# Mutations in a minibinder against an Acidimicrobiales HIT domain-containing protein

The target is a HIT domain-containing protein from Acidimicrobiales.

Target sequence: MQLDPVCVSCTSPEDDPLTFAVSQFWKVVLHPDQSVPGALLLVSLRHVAKVGELDEREALEFFALYRLIEAALENELGASMVNVSCLRNWAYREDNADPPWLDGRPNPHVHWHVAPRYARPVAIAGDRFVDGQFGEELIWRGERVGRDVQREIIDRLSVHLGLQ

Starting binder sequence: SSILDAIDEMVERMRAEGAPPAAVRRAAQRAIFNIRVNRDEVGLSREEARELLRKAIRFTDNPRLRERLRERLRELFGDDAD

All structures and outcomes described here are computational predictions, and none comes from an experiment.

## Trial 1

In a loop of the starting binder, N to R at position 62 raises predicted affinity. A hydrogen bond to target D155 becomes a salt bridge, and the longer side chain rests against target R151. The new charge pair probably outweighs repulsion between the two arginines. Elsewhere, binder R30 trades its salt bridge with target E14 for a hydrogen bond to the target's S23 backbone. This variant becomes the parent.

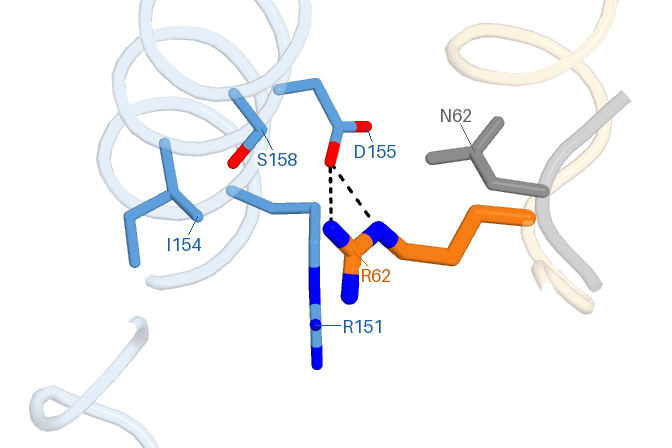
N to R at position 62, with the old side chain gray, the new one orange, and target R151, I154, D155 and S158 blue. Only one of the repeated predictions is pictured each time, with dashes for its possible hydrogen bonds; a bond that most other predictions lack is treated as absent in the text.

## Trial 2

Helix 2 receives R to W at position 36 and V to K at position 37, and predicted affinity falls sharply. In the parent, V37 nestles against target A64, L65 and L68, while R36 hydrogen-bonds to the backbone of target L163 and Q164. The variant cannot be placed reliably. A charged lysine plausibly suits the nonpolar patch poorly, although the bulky tryptophan may contribute.

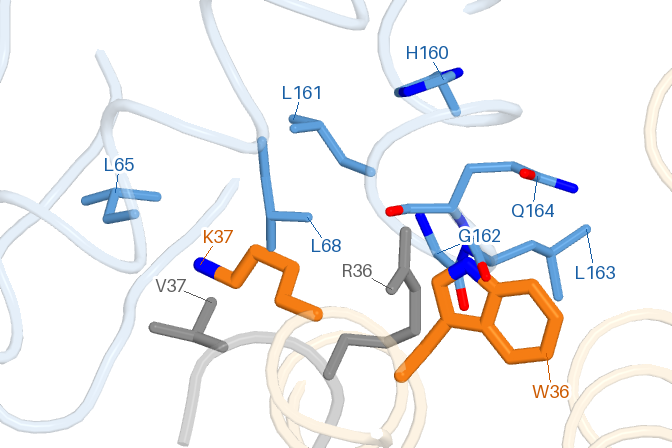
R to W at position 36 and V to K at position 37, overlaid on the parent's pose near target L65, L68 and L163.

## Trial 3

The mutations are R to Y at position 26, D to Q at position 40, E to H at position 41 and R to N at position 72. Predicted affinity falls steeply, leaving the binding mode uncertain. Losing two salt bridges, binder D40 to target R67 and binder R72 to target E76, is a likely cause, since the parent's R26 and E41 make little contact.

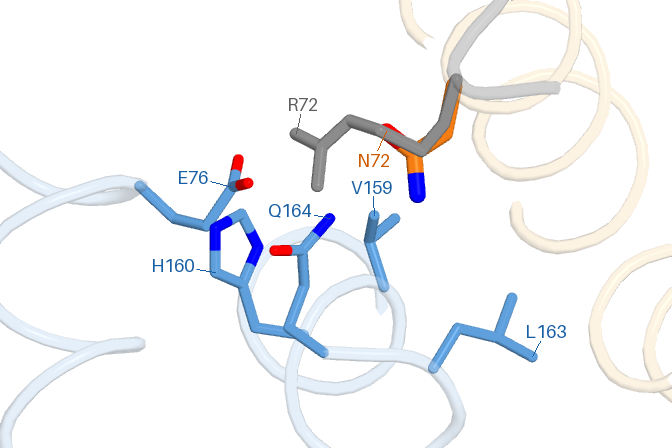
R to N at position 72, with target E76, V159 and L163.

## Trial 4

With R to L at position 30, R to Y at position 36, E to L at position 41 and L to Y at position 69, predicted affinity falls far below the parent's. No dependable complex emerges. Both replaced arginines donated hydrogen bonds to the target backbone, and tyrosine may be too large where binder L69 met target V159 and L163. These effects cannot be separated.

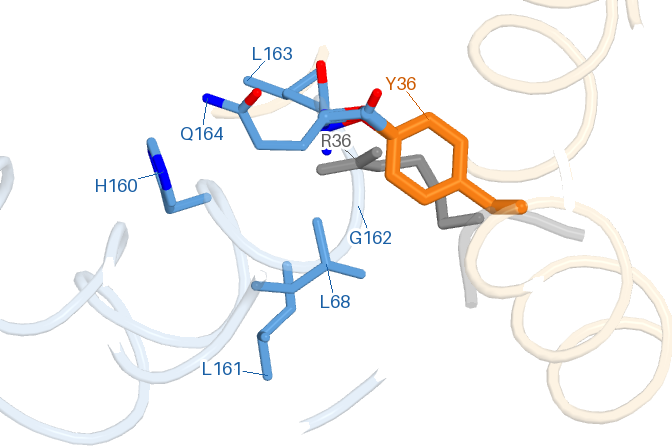
R to Y at position 36, beside target L68 and H160 through Q164.

## Trial 5

Helix 2 takes R to F at position 36 and R to Q at position 39, and predicted affinity rises. Binder F36 gives up the arginine's hydrogen bonds and lies against target G162 and L163. Binder Q39 hydrogen-bonds to the G162 backbone, whereas R39 had no stable partner. Target L163 also gains contact with binder L76. A more nonpolar setting for L163 and the new hydrogen bond may both help. Both mutations are carried forward.

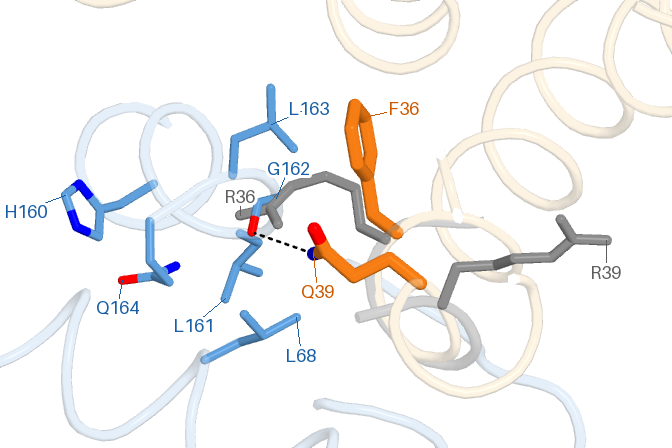
R to F at position 36 and R to Q at position 39, with target L161, G162 and L163.

## Trial 6

Combining F to L at position 33 with F to E at position 36 causes a large fall in predicted affinity. The parent's F33 reaches target A21, V22, S23, L65 and L161, joining a strand and two helices. Leucine may underfill this site, and glutamate would put charge beside the nonpolar target L163, though the variant's placement is unresolved.

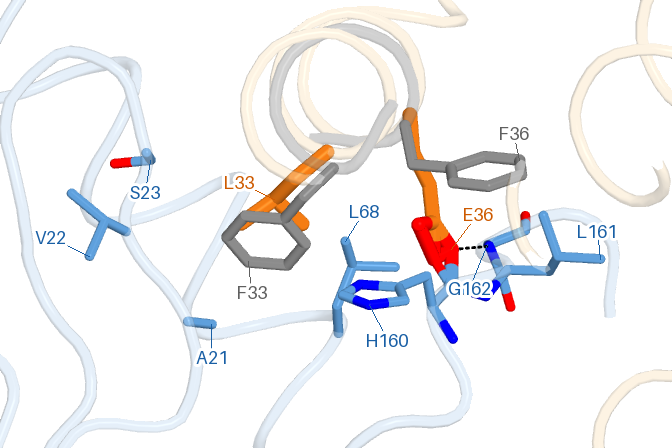
F to L at position 33 and F to E at position 36, with target A21, V22, L161 and G162.

## Trial 7

This trial makes F to L at position 33, R to I at position 64, L to F at position 65 and F to N at position 77. Predicted affinity falls sharply, with no trustworthy docked structure. Besides the F33 ring, the binder loses the helix 4 side chains that paired with target E152 (R64) and covered target L163 (F77), any of which could matter.

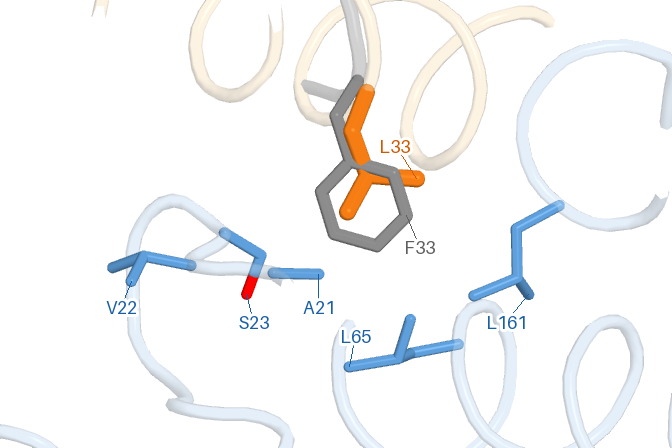
F to L at position 33, among target A21, V22, S23, L65 and L161.

## Trial 8

After F to I at position 33 and L to H at position 76, predicted affinity falls by a wide margin. The binder shifts: its I33 touches only target S158 and L161, and its N34 loses a hydrogen bond to the target's Q24 backbone. Binder H76 still meets target L163, which points to the smaller, branched isoleucine without isolating it.

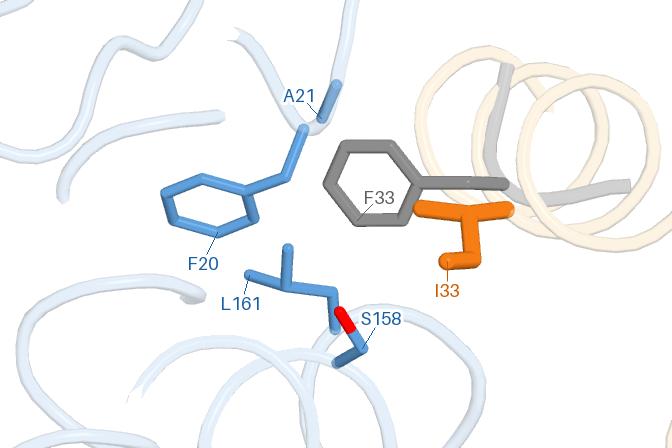
F to I at position 33, with the parent overlaid on the new pose near target F20, A21, S158 and L161.

## Trial 9

F to P at position 36 accompanies R to N at position 62, and predicted affinity falls heavily. The complex is too uncertain to assign contacts. Proline probably distorts helix 2 while removing the ring beside target L163, and asparagine cannot keep the salt bridge to target D155.

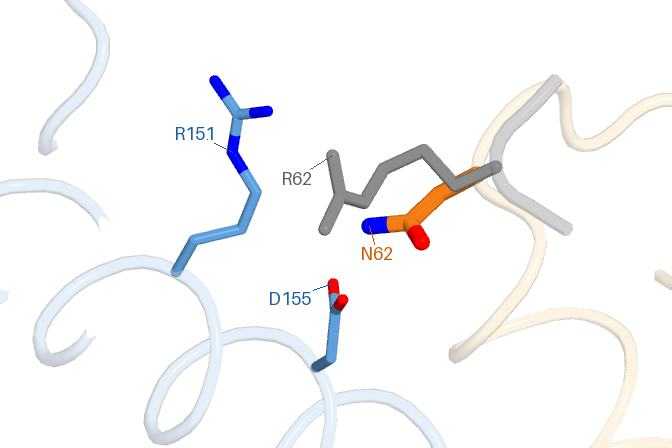
R to N at position 62, overlaid on the parent's pose beside target R151 and D155.

## Trial 10

A single helix 2 mutation, R to Q at position 30, makes predicted affinity fall. Both side chains lean on target V22, so the contacts do not explain the loss.

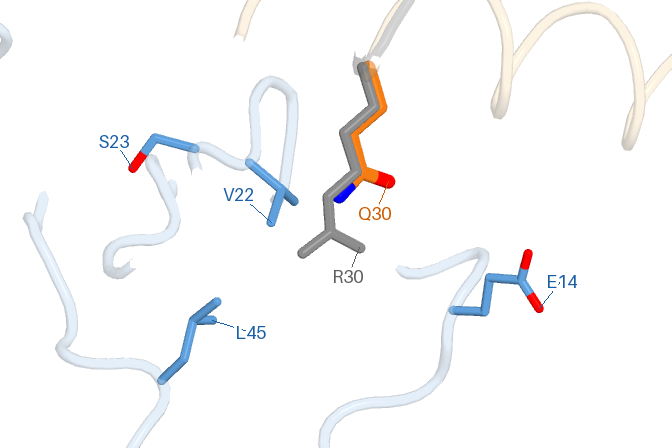
R to Q at position 30, with target E14, V22, S23 and L45.

## Trial 11

With V to T at position 24 and F to L at position 36, predicted affinity falls. Binder position 24 has no lasting target contact in either form, and L36 still touches target G162 and L163. A flat ring may cover this stretch better than leucine does, but threonine could also affect the binder's own helix.

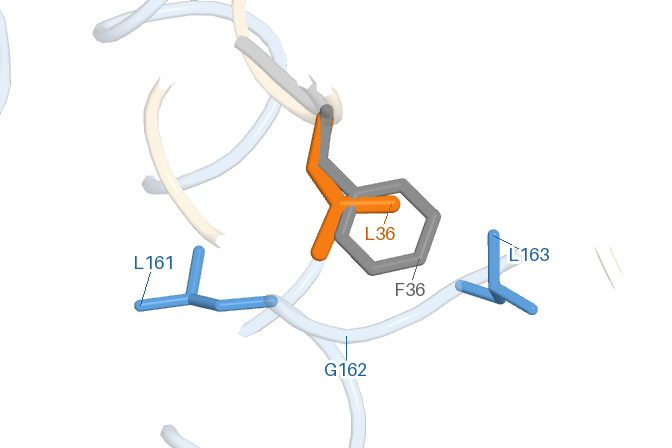
F to L at position 36, against target L161, G162 and L163.

## Trial 12

The variant carries F to L at position 33, N to D at position 38, D to E at position 40 and R to N at position 62. Predicted affinity falls steeply, and no clear binding mode remains. Possible causes include reduced packing at binder position 33, loss of the salt bridge to target D155, and repulsion between binder D38 and target E61.

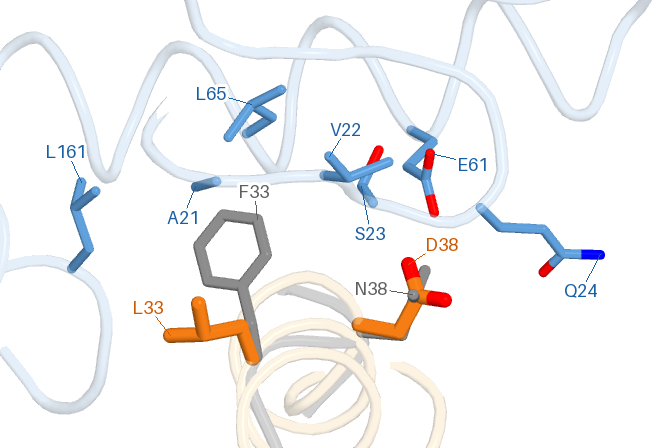
F to L at position 33 and N to D at position 38, overlaid on the parent's pose near target V22, E61, L65 and L161.

## Trial 13

Pairing F to M at position 33 with Q to V at position 39 brings a large fall in predicted affinity. The binder's placement is undetermined. Flexible methionine may substitute poorly for a rigid ring, and the valine side chain cannot hydrogen-bond to the backbone of target G162.

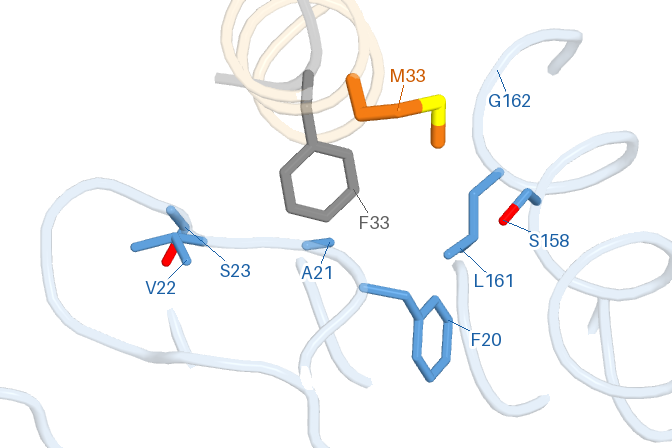
F to M at position 33, with target A21, V22, S23 and L161.

## Trial 14

The mutations are R to Q at position 30, N to S at position 34, D to E at position 40 and L to M at position 53. Predicted affinity rises. On binder helix 3, M53 reaches target L163, which L53 did not consistently touch in the parent. Binder Q30 adds a hydrogen bond to the target's S23 backbone, S34 keeps the one to target Q24, and E40 preserves the salt bridge with target R67.

Because Q30 alone is unfavorable in trial 10, the gain presumably depends on its companions, perhaps through the added packing around L163. All four mutations enter the parent.

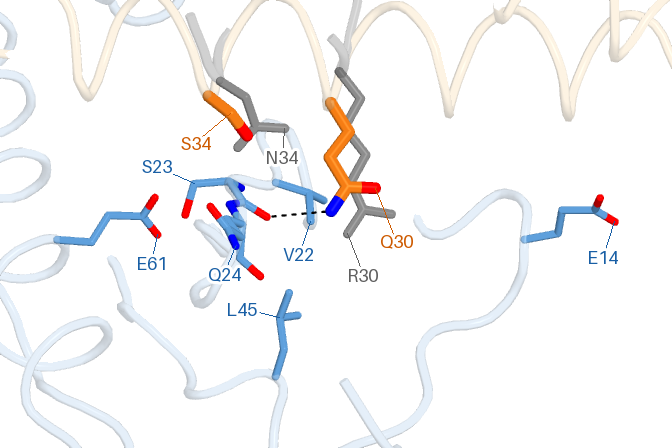
R to Q at position 30 and N to S at position 34, with target V22, S23 and Q24.

## Trial 15

Together, F to Y at position 33, A to Q at position 49, R to Y at position 68 and R to S at position 72 make predicted affinity fall sharply. No reliable arrangement is found. A hydroxyl at binder position 33 may be unwelcome among target V28, L65 and L161. The mutations also replace side chains that contacted target E152, V159 and L163, so the cause is ambiguous.

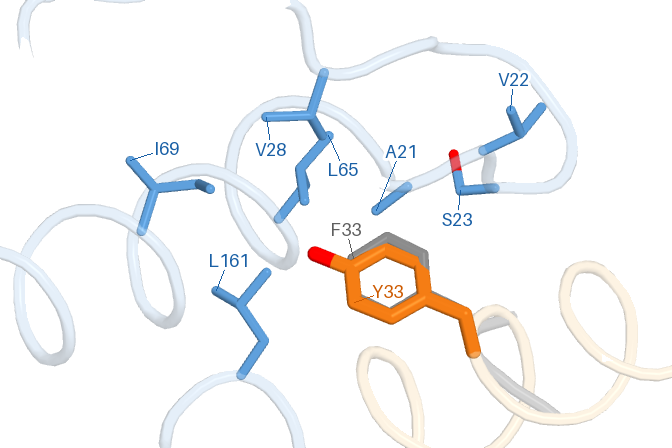
F to Y at position 33, overlaid on the parent's pose among target A21, V28, L65, I69 and L161.

## Trial 16

On helix 4, R to H at position 68 leads to a fall in predicted affinity. Histidine keeps the contact with target V159 but loses the salt bridge to target E152, probably because it is shorter and mostly uncharged. The parent is retained.

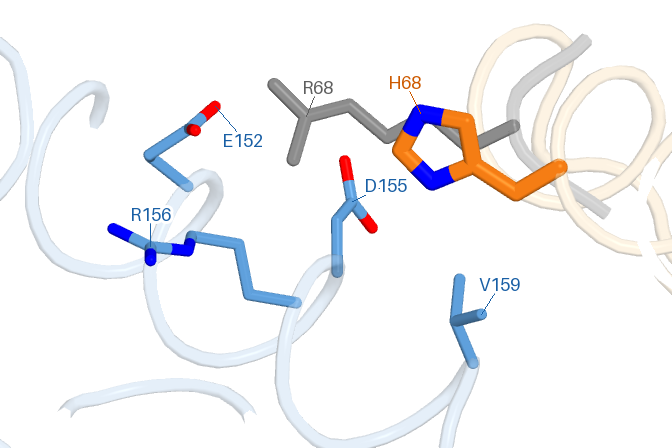
R to H at position 68, with target E152, D155, R156 and V159.

## Final design and target preferences

The best design comes from trial 14 and also carries the mutations of trials 1 and 5. Its predicted affinity is far above the starting binder's, and its interface is modelled with confidence.

Final binder sequence: SSILDAIDEMVERMRAEGAPPAAVRRAAQQAIFSIFVNQEEVGLSREEARELMRKAIRFTDRPRLRERLRERLRELFGDDAD

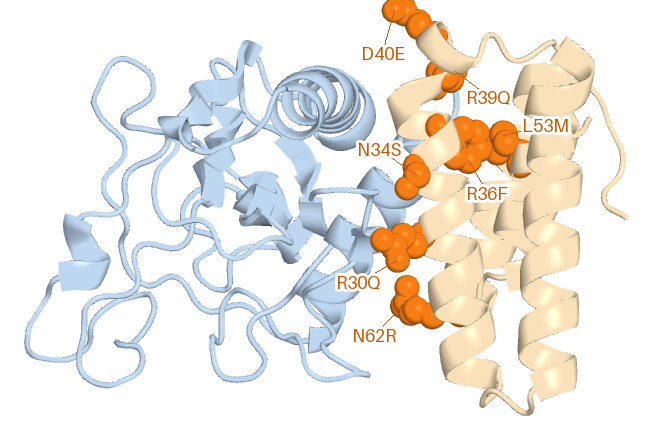
The final complex, with the target pale blue, the binder pale orange and side chains that differ from the start as orange spheres.

The predictions favor a nonpolar center on binder helix 2: F33 among target A21, V28, L65 and L161, V37 against target A64, L65 and L68, and F36 over target G162 and L163. Binder A49, M53, L76 and F77 add further nonpolar packing around L163.

Around this center, they favor neutral polar side chains at binder positions 34 and 39 that hydrogen-bond to the target backbone, while Q30 is favored only in combination. Complementary charges complete the interface, with an acid at binder position 40 facing target R67, and arginines at 26, 62 and 68 facing target E14, D155 and E152, respectively.

The predictions disfavor shorter, uncharged residues at binder positions 62 and 68, as single mutations show. They also disfavor every tested variant that replaces F33, puts lysine at 37, or carries W, Y, E, P or L at 36. Those mutations always come with others, so their individual costs remain inferred.